The target is an HNH domain-containing protein from Armatimonadota, possibly a single domain of it.

Target sequence: MPSRRRALCVYCGSSEDITVDHVVPLSRAREFRIRRSILDNPSNRVPCCRACNAEKGNMHPRQWLEAHPEYRRRLVASAKYLSDTVRRIAGLD

Starting nanobody, numbered sequentially along the chain, as is the target: DVQLVESGGGLVQAGGSLRLSCAASGFTFDDYAVYWGRQAPGKGREWVSGIDEEGEQTAYASSVKGRFTISRDNAKNTLYLQMNNLKPEDTALYYCVKDNPDGRGYYPDLDAYYYWGQGTQVTVSS

A model of the two together, with the target as the first chain:
């Protein structure tokens, strides 16, 4: 059987306490003038360890990724399915 | 009962075009965002495109941006996907997806968040 540990944190690579992070936080949908339904789907979801999720908090995704160039590189390499809207807001286009 | 019925798939040469339709029933169509997803042979499901309730905002996977156009006709309860400049890597079962608000709290089963259609096959030959 192939490994079932394919859920690694997209930011730091940890296998510990993996949750789901919305790259663009849903709580900021109004701020970005984006309908919640355009963000609340798999095109905005990545595996994320609890530690990274807690550190990111409600940070603007561009700010979070600019502060962590290594996380940005890992995210780009592993989450090519992110929508054009998510990529634009997060500065990944 | 929620029903989503896709049509319009087929075999097409690379560079060609197809228009997919999804006929929706069993819910108030214009109250919900709707999406297209696809699953290529031997691959996981991939979100392709989404459109908001009124058809004002859209989003696309990077692999299809500029080639595919999502639209909806709320009077006909129908979702569309216009696919232009098709490539062999677009070969997949395409299905329409409805948001399921009641399923949103069922983490980690993310598939419970959506109602899925049966799919329509798109095969792009080189």
């Amino acid at each position: 059987m192939p490994s079932r540990r394919r859920a690694l944190c997209v930011y730091c690579g940890s296998s510990e306490d993996i949750t789901v992070d919305h790259v663009v936080p849903l709580s900021r949908a109004r701020e970005f003038r984006i309908r919640r339904s355009i963000l609340d789907n798999p095109s905005n979801r990545v595996p994320c360890c609890r530690a990274c999720n807690a550190e990111k908090g409600n940070m603007h995704p561009r700010q979070w990724l600019e502060a962590h160039p290594e996380y940005r590189r890992r995210l780009v390499a592993s989450a090519k399915y992110l929508s054009d809207t998510v990529r634009r807001i997060a500065g990944l286009d | 009962d929620v029903q989503l019925v896709e049509s319009g798939g087929g075999l097409v040469q690379a560079g060609g075009s197809l228009r997919l339709s999804c006929a929706a029933s069993g819910f108030t169509f214009d109250d919900y965002a709707v999406y297209w997803g696809r699953q290529a042979p031997g691959k996981g499901r991939e979100w392709v495109s989404g459109i908001d309730e009124e058809g004002e905002q859209t989003a696309y996977a990077s692999s299809v941006k500029g080639r595919f156009t999502i639209s909806r006709d709320n009077a006909k309860n129908t979702l569309y996907l216009q696919m232009n400049n098709l490539k062999p890597e677009d070969t997949a079962l395409y299905y329409c997806v409805k948001d399921n608000p009641d399923g949103r709290g069922y983490y980690p089963d993310l598939d419970a968040y959506y109602y899925w259609g049966q799919g329509t096959q798109v095969t792009v030959s080189s």

Every structure described here, and every gain or loss in binding, is a computational estimate rather than a measurement.

The first step changes the binder's glutamate 53 to aspartate and glutamine 57 to aspartate, both in CDR2. Glu53 hydrogen-bonds to target Ser37, while Gln57 bonds to the backbone of target Arg33 and Arg35 and packs against Ile34, Arg35 and Ile38. Predicted binding is greatly weakened relative to the reference, the best design so far, which here is the starting nanobody. The binder shifts, Asp53 only grazes target Arg35, and Asp57 bonds to target Thr85 instead. The shorter side chains probably cannot reach the original partners.

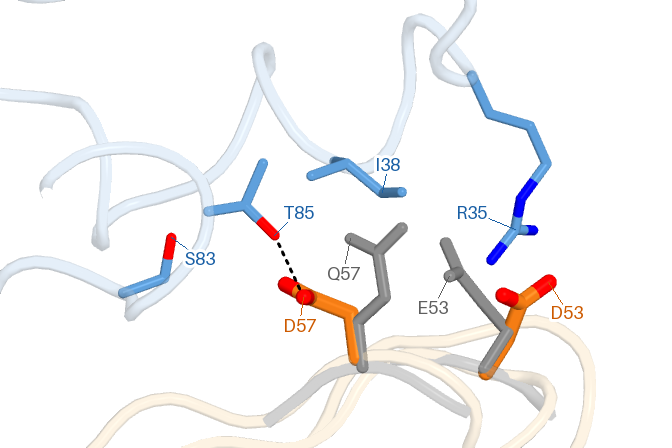
Glutamate 53 to aspartate and glutamine 57 to aspartate near target Arg35, Ile38 and Thr85, with old side chains gray, new ones orange and target residues blue. These views use one predicted model apiece and draw its polar contacts as dashes; a bond that most other predictions lack is treated as absent in the text.

The next step changes glycine 50 to aspartate and alanine 59 to asparagine in CDR2. Both lightly touch target Ile38, and Ala59 also borders target Ser83 to Thr85. The pair leaves the binder's modelled hold much looser. Asn59 bonds to target Thr85, but the binder moves and its Tyr60 loses a backbone pairing with target Asp84. There may be too little room here for larger polar groups.

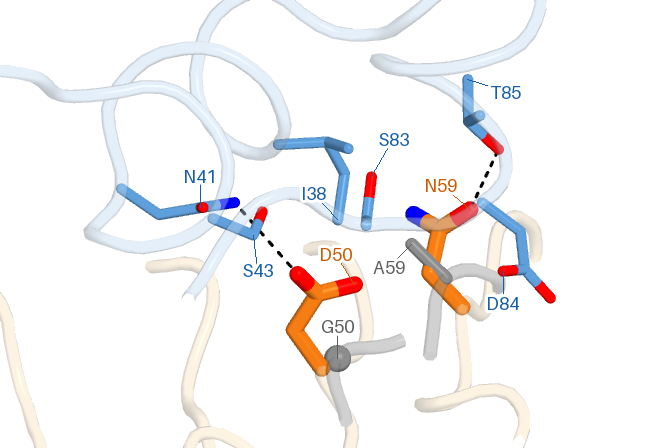
Glycine 50 to aspartate and alanine 59 to asparagine beside target Ile38, Asn41, Ser43 and Thr85.

In CDR3, arginine 104 to aspartate replaces a residue that just brushes target Asp40. Binding rises, according to the model, and this design becomes the reference. Asp104 itself makes little contact, but the backbones of binder Gly103 and Gly105 now bond to target Arg45, and binder Tyr106 packs against it. Reversing the charge plausibly lets the loop approach this positive side chain.

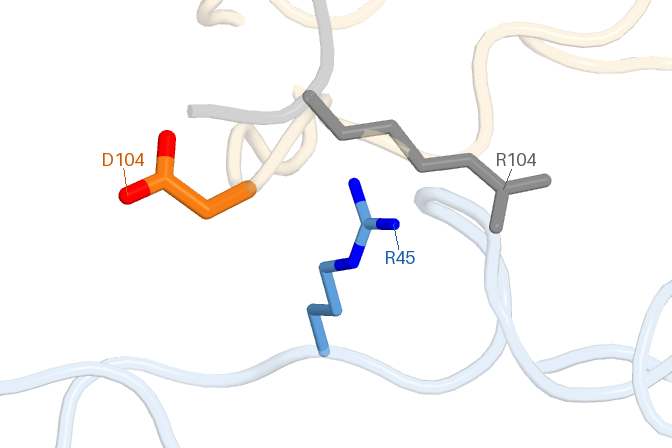
Arginine 104 to aspartate, with target Arg45.

Tyrosine 106 to phenylalanine removes the hydroxyl from a CDR3 ring that rests on target Val20, Arg45 and Pro47. Under this substitution, predicted binding is worse. The ring leaves Arg45 and gains contact with target Ile18 and Thr19. A purely nonpolar ring may settle differently, giving up useful packing on the arginine.

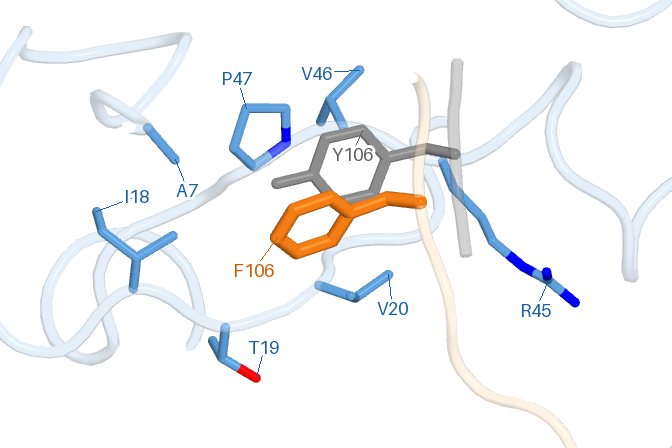
Tyrosine 106 to phenylalanine among target Ile18, Thr19, Val20, Arg45 and Pro47.

Glutamine 57 to aspartate is now combined with aspartate 104 to threonine and tyrosine 113 to alanine. Gln57 holds the target loop from Arg33 to Arg35, Asp104 skims target Val20 and Arg45, and Tyr113 has no steady partner. The complex is predicted to form far less readily, and no reliable binding arrangement emerges. Losing the glutamine's hydrogen bonds is a plausible cause, though the other substitutions may contribute.

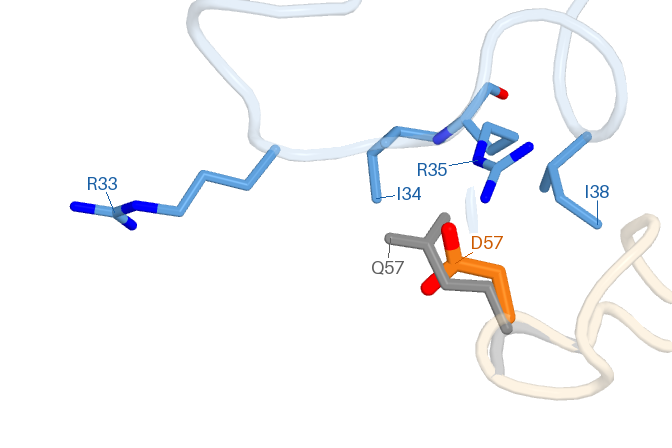
Glutamine 57 to aspartate, overlaid on the reference beside target Arg33, Ile34, Arg35 and Ile38.

Another step changes alanine 33 to histidine in CDR1, isoleucine 51 to methionine in CDR2 and alanine 112 to valine in CDR3. Ala33 lies at the edge of target Ser37, Ile51 grazes target Ile38, and Ala112 makes no lasting contact. Computed binding is much weaker than in the reference. His33 bonds to the Ser37 backbone, but the binder shifts and its Tyr106 leaves target Arg45 and Pro47. The new local contact may come at the cost of CDR3's fit.

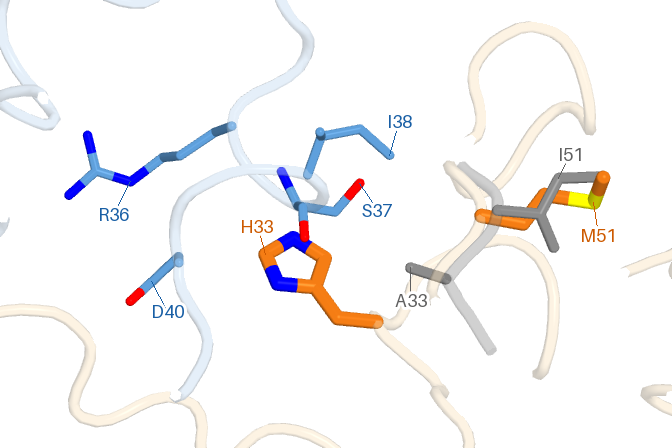
Alanine 33 to histidine and isoleucine 51 to methionine near target Ser37, Ile38 and Asp40.

Within CDR3, proline 101 to lysine, aspartate 104 to threonine and proline 108 to serine come together. The old residues lightly touch the target, at Asp40, at Val20 and Arg45, and at Met1, respectively. The predicted grip is far looser. None of the replacements finds a steady partner, and the loop's backbone bonds to target Arg45 vanish. A changed loop shape, or a more positive charge near that arginine, could be responsible.

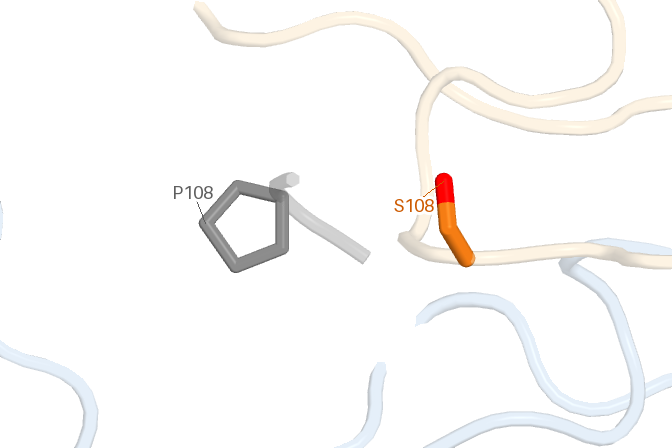
Proline 108 to serine, with no target residue near enough to be drawn.

Aspartate 52 to methionine is paired with tyrosine 106 to leucine. Asp52, in CDR2, packs against target Arg35 and Ile38, and Tyr106 against target Val20, Arg45 and Pro47. Modelled binding drops sharply, with no dependable placement on the target. Removing a negative charge beside Arg35 may matter, but the substitutions cannot be judged separately.

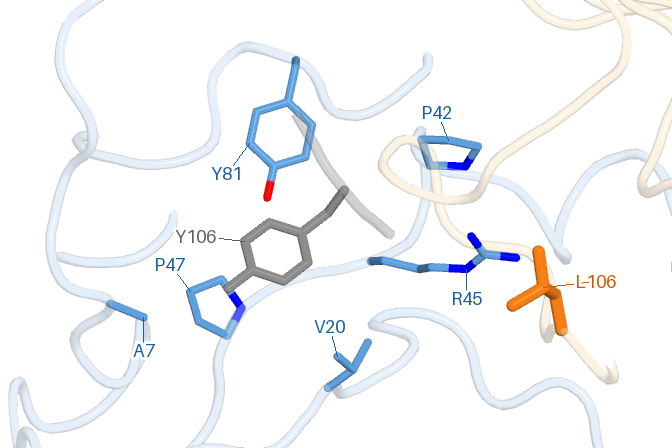
Tyrosine 106 to leucine, overlaid on the reference near target Val20, Arg45 and Pro47.

Glutamine 57 to aspartate is next joined by proline 101 to serine and leucine 110 to isoleucine. Gln57 bonds to the target backbone, whereas Pro101 and Leu110 merely brush target Asp40 and Met1, respectively. Binding is predicted to be far worse, and the complex cannot be placed with confidence. Every design with Asp57 has fared badly, which points to the glutamine's importance, although it is never changed alone.

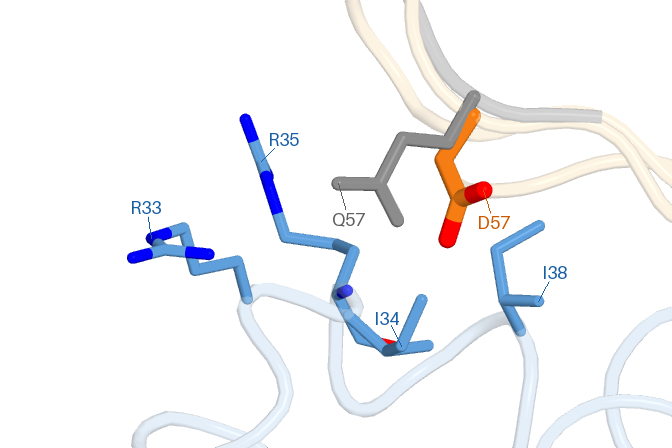
Glutamine 57 to aspartate, superimposed on the reference with target Arg33 to Arg35 and Ile38.

The following step changes tyrosine 106 to alanine, proline 108 to glycine and aspartate 109 to leucine. Tyr106 covers target Val20, Arg45 and Pro47, Pro108 skims target Met1, and Asp109 has no stable contact. The complex is predicted to form more readily, and all three substitutions pass into the new reference.

Ala106 still packs on target Arg45, while Leu109 brushes target Pro2 and Pro42. Binder Gly103 loses its bond to Arg45, but Gly108 pairs backbone to backbone with target Pro42, and Tyr107 does so with Arg45. Unlike proline, glycine has a backbone NH to donate, and the smaller residues probably let the loop lie closer. A ring at position 106 is evidently dispensable in this setting, though no single substitution can be given the credit.

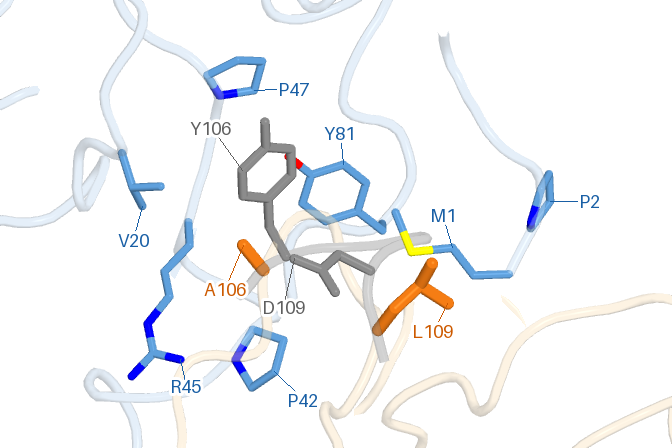
Tyrosine 106 to alanine and aspartate 109 to leucine, with target Pro2, Val20, Pro42 and Arg45.

Tyrosine 35 to lysine alters a CDR1 residue that bonds to the backbone of target Ser37 and packs on Asn41. Predicted binding is greatly weakened, and no convincing complex is found. A flexible, charged chain is probably a poor stand-in for a ring that both packs and positions a hydroxyl.

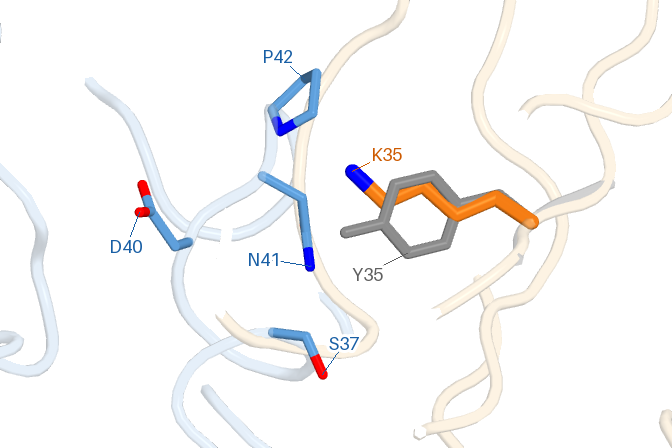
Tyrosine 35 to lysine, overlaid on the reference beside target Ser37, Asp40, Asn41 and Pro42.

Glycine 108 to tyrosine puts a ring where the binder's backbone pairs with target Pro42. It leaves the computed hold much looser. Tyr108 only grazes Pro42, and binder Gly105 and Ala106 lose their contacts with target Arg45. The bulk likely keeps the loop from lying flat.

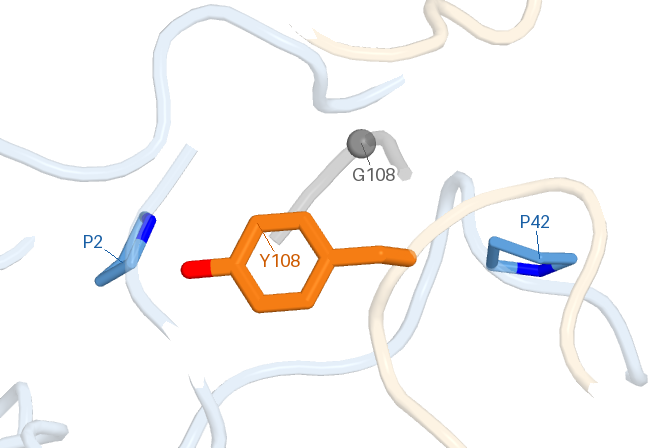
Glycine 108 to tyrosine near target Pro2 and Pro42.

Glycine 108 to phenylalanine changes the same partner of target Pro42. Binding falls steeply in the model. Phe108 packs on target Arg45, Val46 and Pro47, but the Pro42 bond is gone, as is binder Tyr107's backbone pairing with Arg45. With either ring, size seems to be the difficulty, and new packing does not repay the lost backbone bonds.

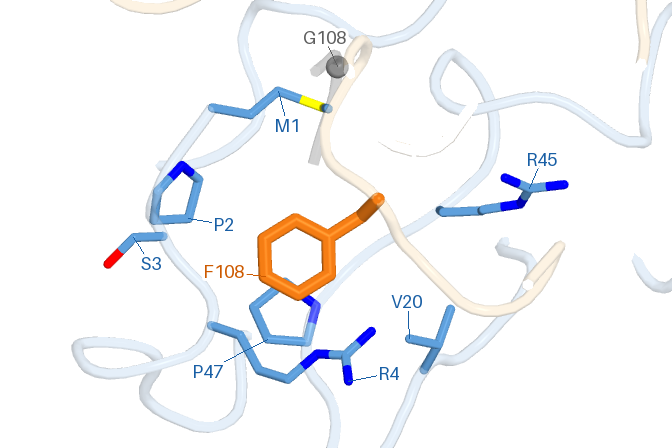
Glycine 108 to phenylalanine beside target Val20, Arg45 and Pro47.

Further along CDR3 come leucine 109 to isoleucine and leucine 110 to phenylalanine. Leu109 lightly touches target Pro2 and Pro42, and Leu110 packs on Pro42. Under this pair, predicted binding is better, and the design becomes the reference. Ile109 stays peripheral, Phe110 rests on Pro42, and binder Tyr114 joins it there, although Tyr107 loses some packing on target Arg45. Aromatic rings often sit well against proline, which may explain the gain.

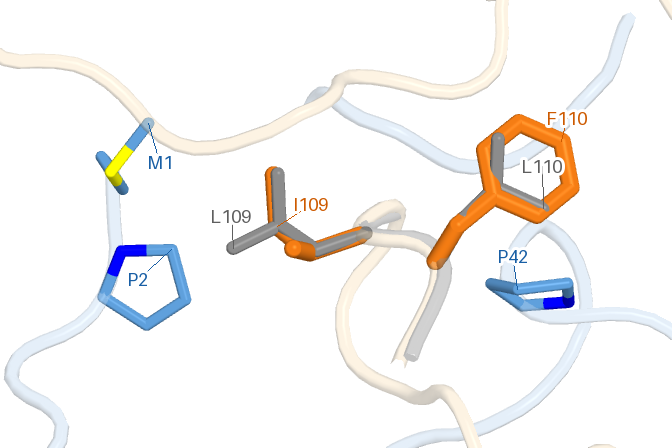
Leucine 109 to isoleucine and leucine 110 to phenylalanine, with target Met1, Pro2 and Pro42.

Glycine 105 to phenylalanine replaces a residue whose backbone bonds to target Arg45. The complex is expected to form less readily. Phe105 packs on target Arg4 and Val20, but that bond is lost, along with binder Tyr107's backbone pairing to Arg45. The side chain probably pulls the loop out of alignment.

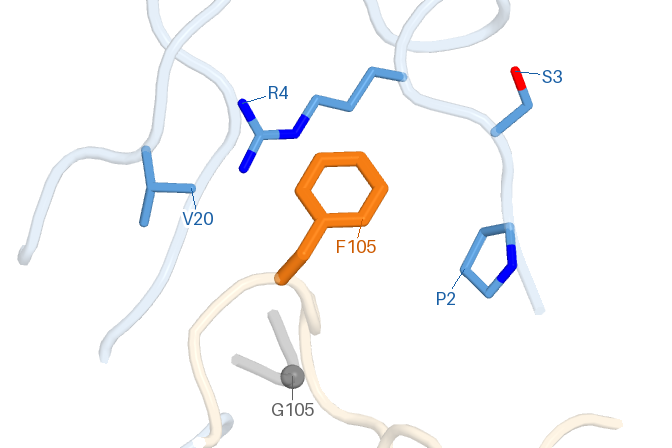
Glycine 105 to phenylalanine near target Arg4 and Val20.

Glycine 105 to threonine is then combined with tyrosine 107 to leucine. Both old residues bond to target Arg45 through their backbones, and Tyr107 also packs on target Ala7, Val46, Pro47 and Tyr81. Predicted binding is much weaker than in the reference. Thr105 has no steady contact, Leu107 packs only on target Val20, and binder Tyr114 loses target Pro42 and Arg45. Either a side chain at 105 or the missing ring could have unseated the loop.

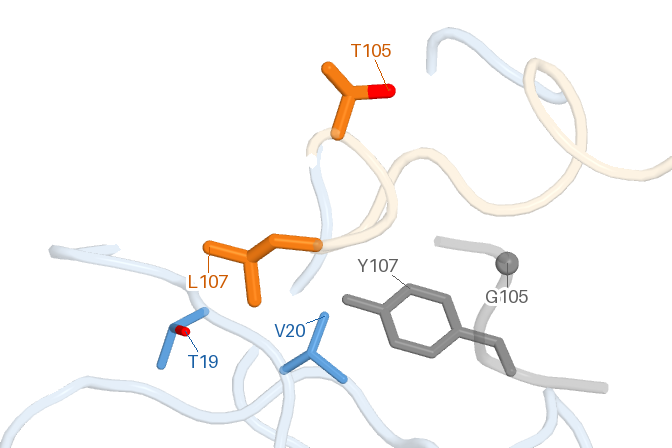
Glycine 105 to threonine and tyrosine 107 to leucine beside target Thr19 and Val20.

Aspartate 99 to threonine accompanies tyrosine 107 to aspartate. Asp99, in CDR3, skims target Ser37 and Asp40, while Tyr107 occupies the patch around target Val46 and Pro47. The modelled hold becomes far looser. Thr99 still grazes Asp40, but Asp107 finds no stable partner, the binder shifts, and its Tyr35 loses the bond to Ser37. A small charged group likely suits this largely nonpolar patch poorly.

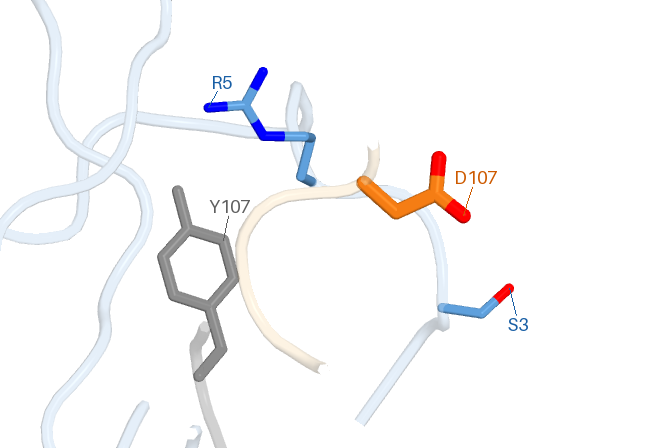
Tyrosine 107 to aspartate, with target Ser3 and Arg5.

The best design overall carries arginine 104 to aspartate, tyrosine 106 to alanine, proline 108 to glycine, aspartate 109 to isoleucine and leucine 110 to phenylalanine, all in CDR3. It is predicted to bind far better than the starting nanobody, with a confidently modelled interface.

Its sequence is: DVQLVESGGGLVQAGGSLRLSCAASGFTFDDYAVYWGRQAPGKGREWVSGIDEEGEQTAYASSVKGRFTISRDNAKNTLYLQMNNLKPEDTALYYCVKDNPDGDGAYGIFDAYYYWGQGTQVTVSS

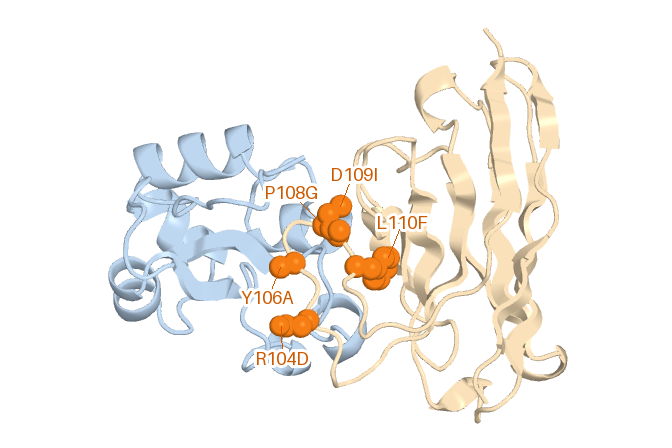
The whole final complex, with the target pale blue, the binder pale orange and the side chains that differ from the start as orange spheres.

Against this target, the predictions favor keeping the original contacts around its Arg33 to Asn41. Binder Tyr35 supplies a ring and a hydroxyl, Asp52 and Glu53 set acidic groups beside target Arg35, and Gln57 offers an amide long enough to reach the target backbone. The framework residues Trp47, Tyr60, Ser62 and Lys65, never varied here, support the interface mainly along target Ser83 to Arg87.

In CDR3, the predictions favor a loop that lies close enough for backbone bonds to target Pro42 and Arg45. That means aspartate rather than arginine at binder position 104, glycines at 105 and 108, and a tyrosine at 107 to cover target Ala7, Val46, Pro47 and Tyr81. Alanine at 106, a nonpolar residue at 109 and rings at 110 and 114 against target Pro42 suit this arrangement. The models disfavor bulk at those glycines and lysine at 35, and, on the evidence of combined substitutions, shorter side chains at 53 and 57, larger ones at 50 and 59, and loss of the ring at 107.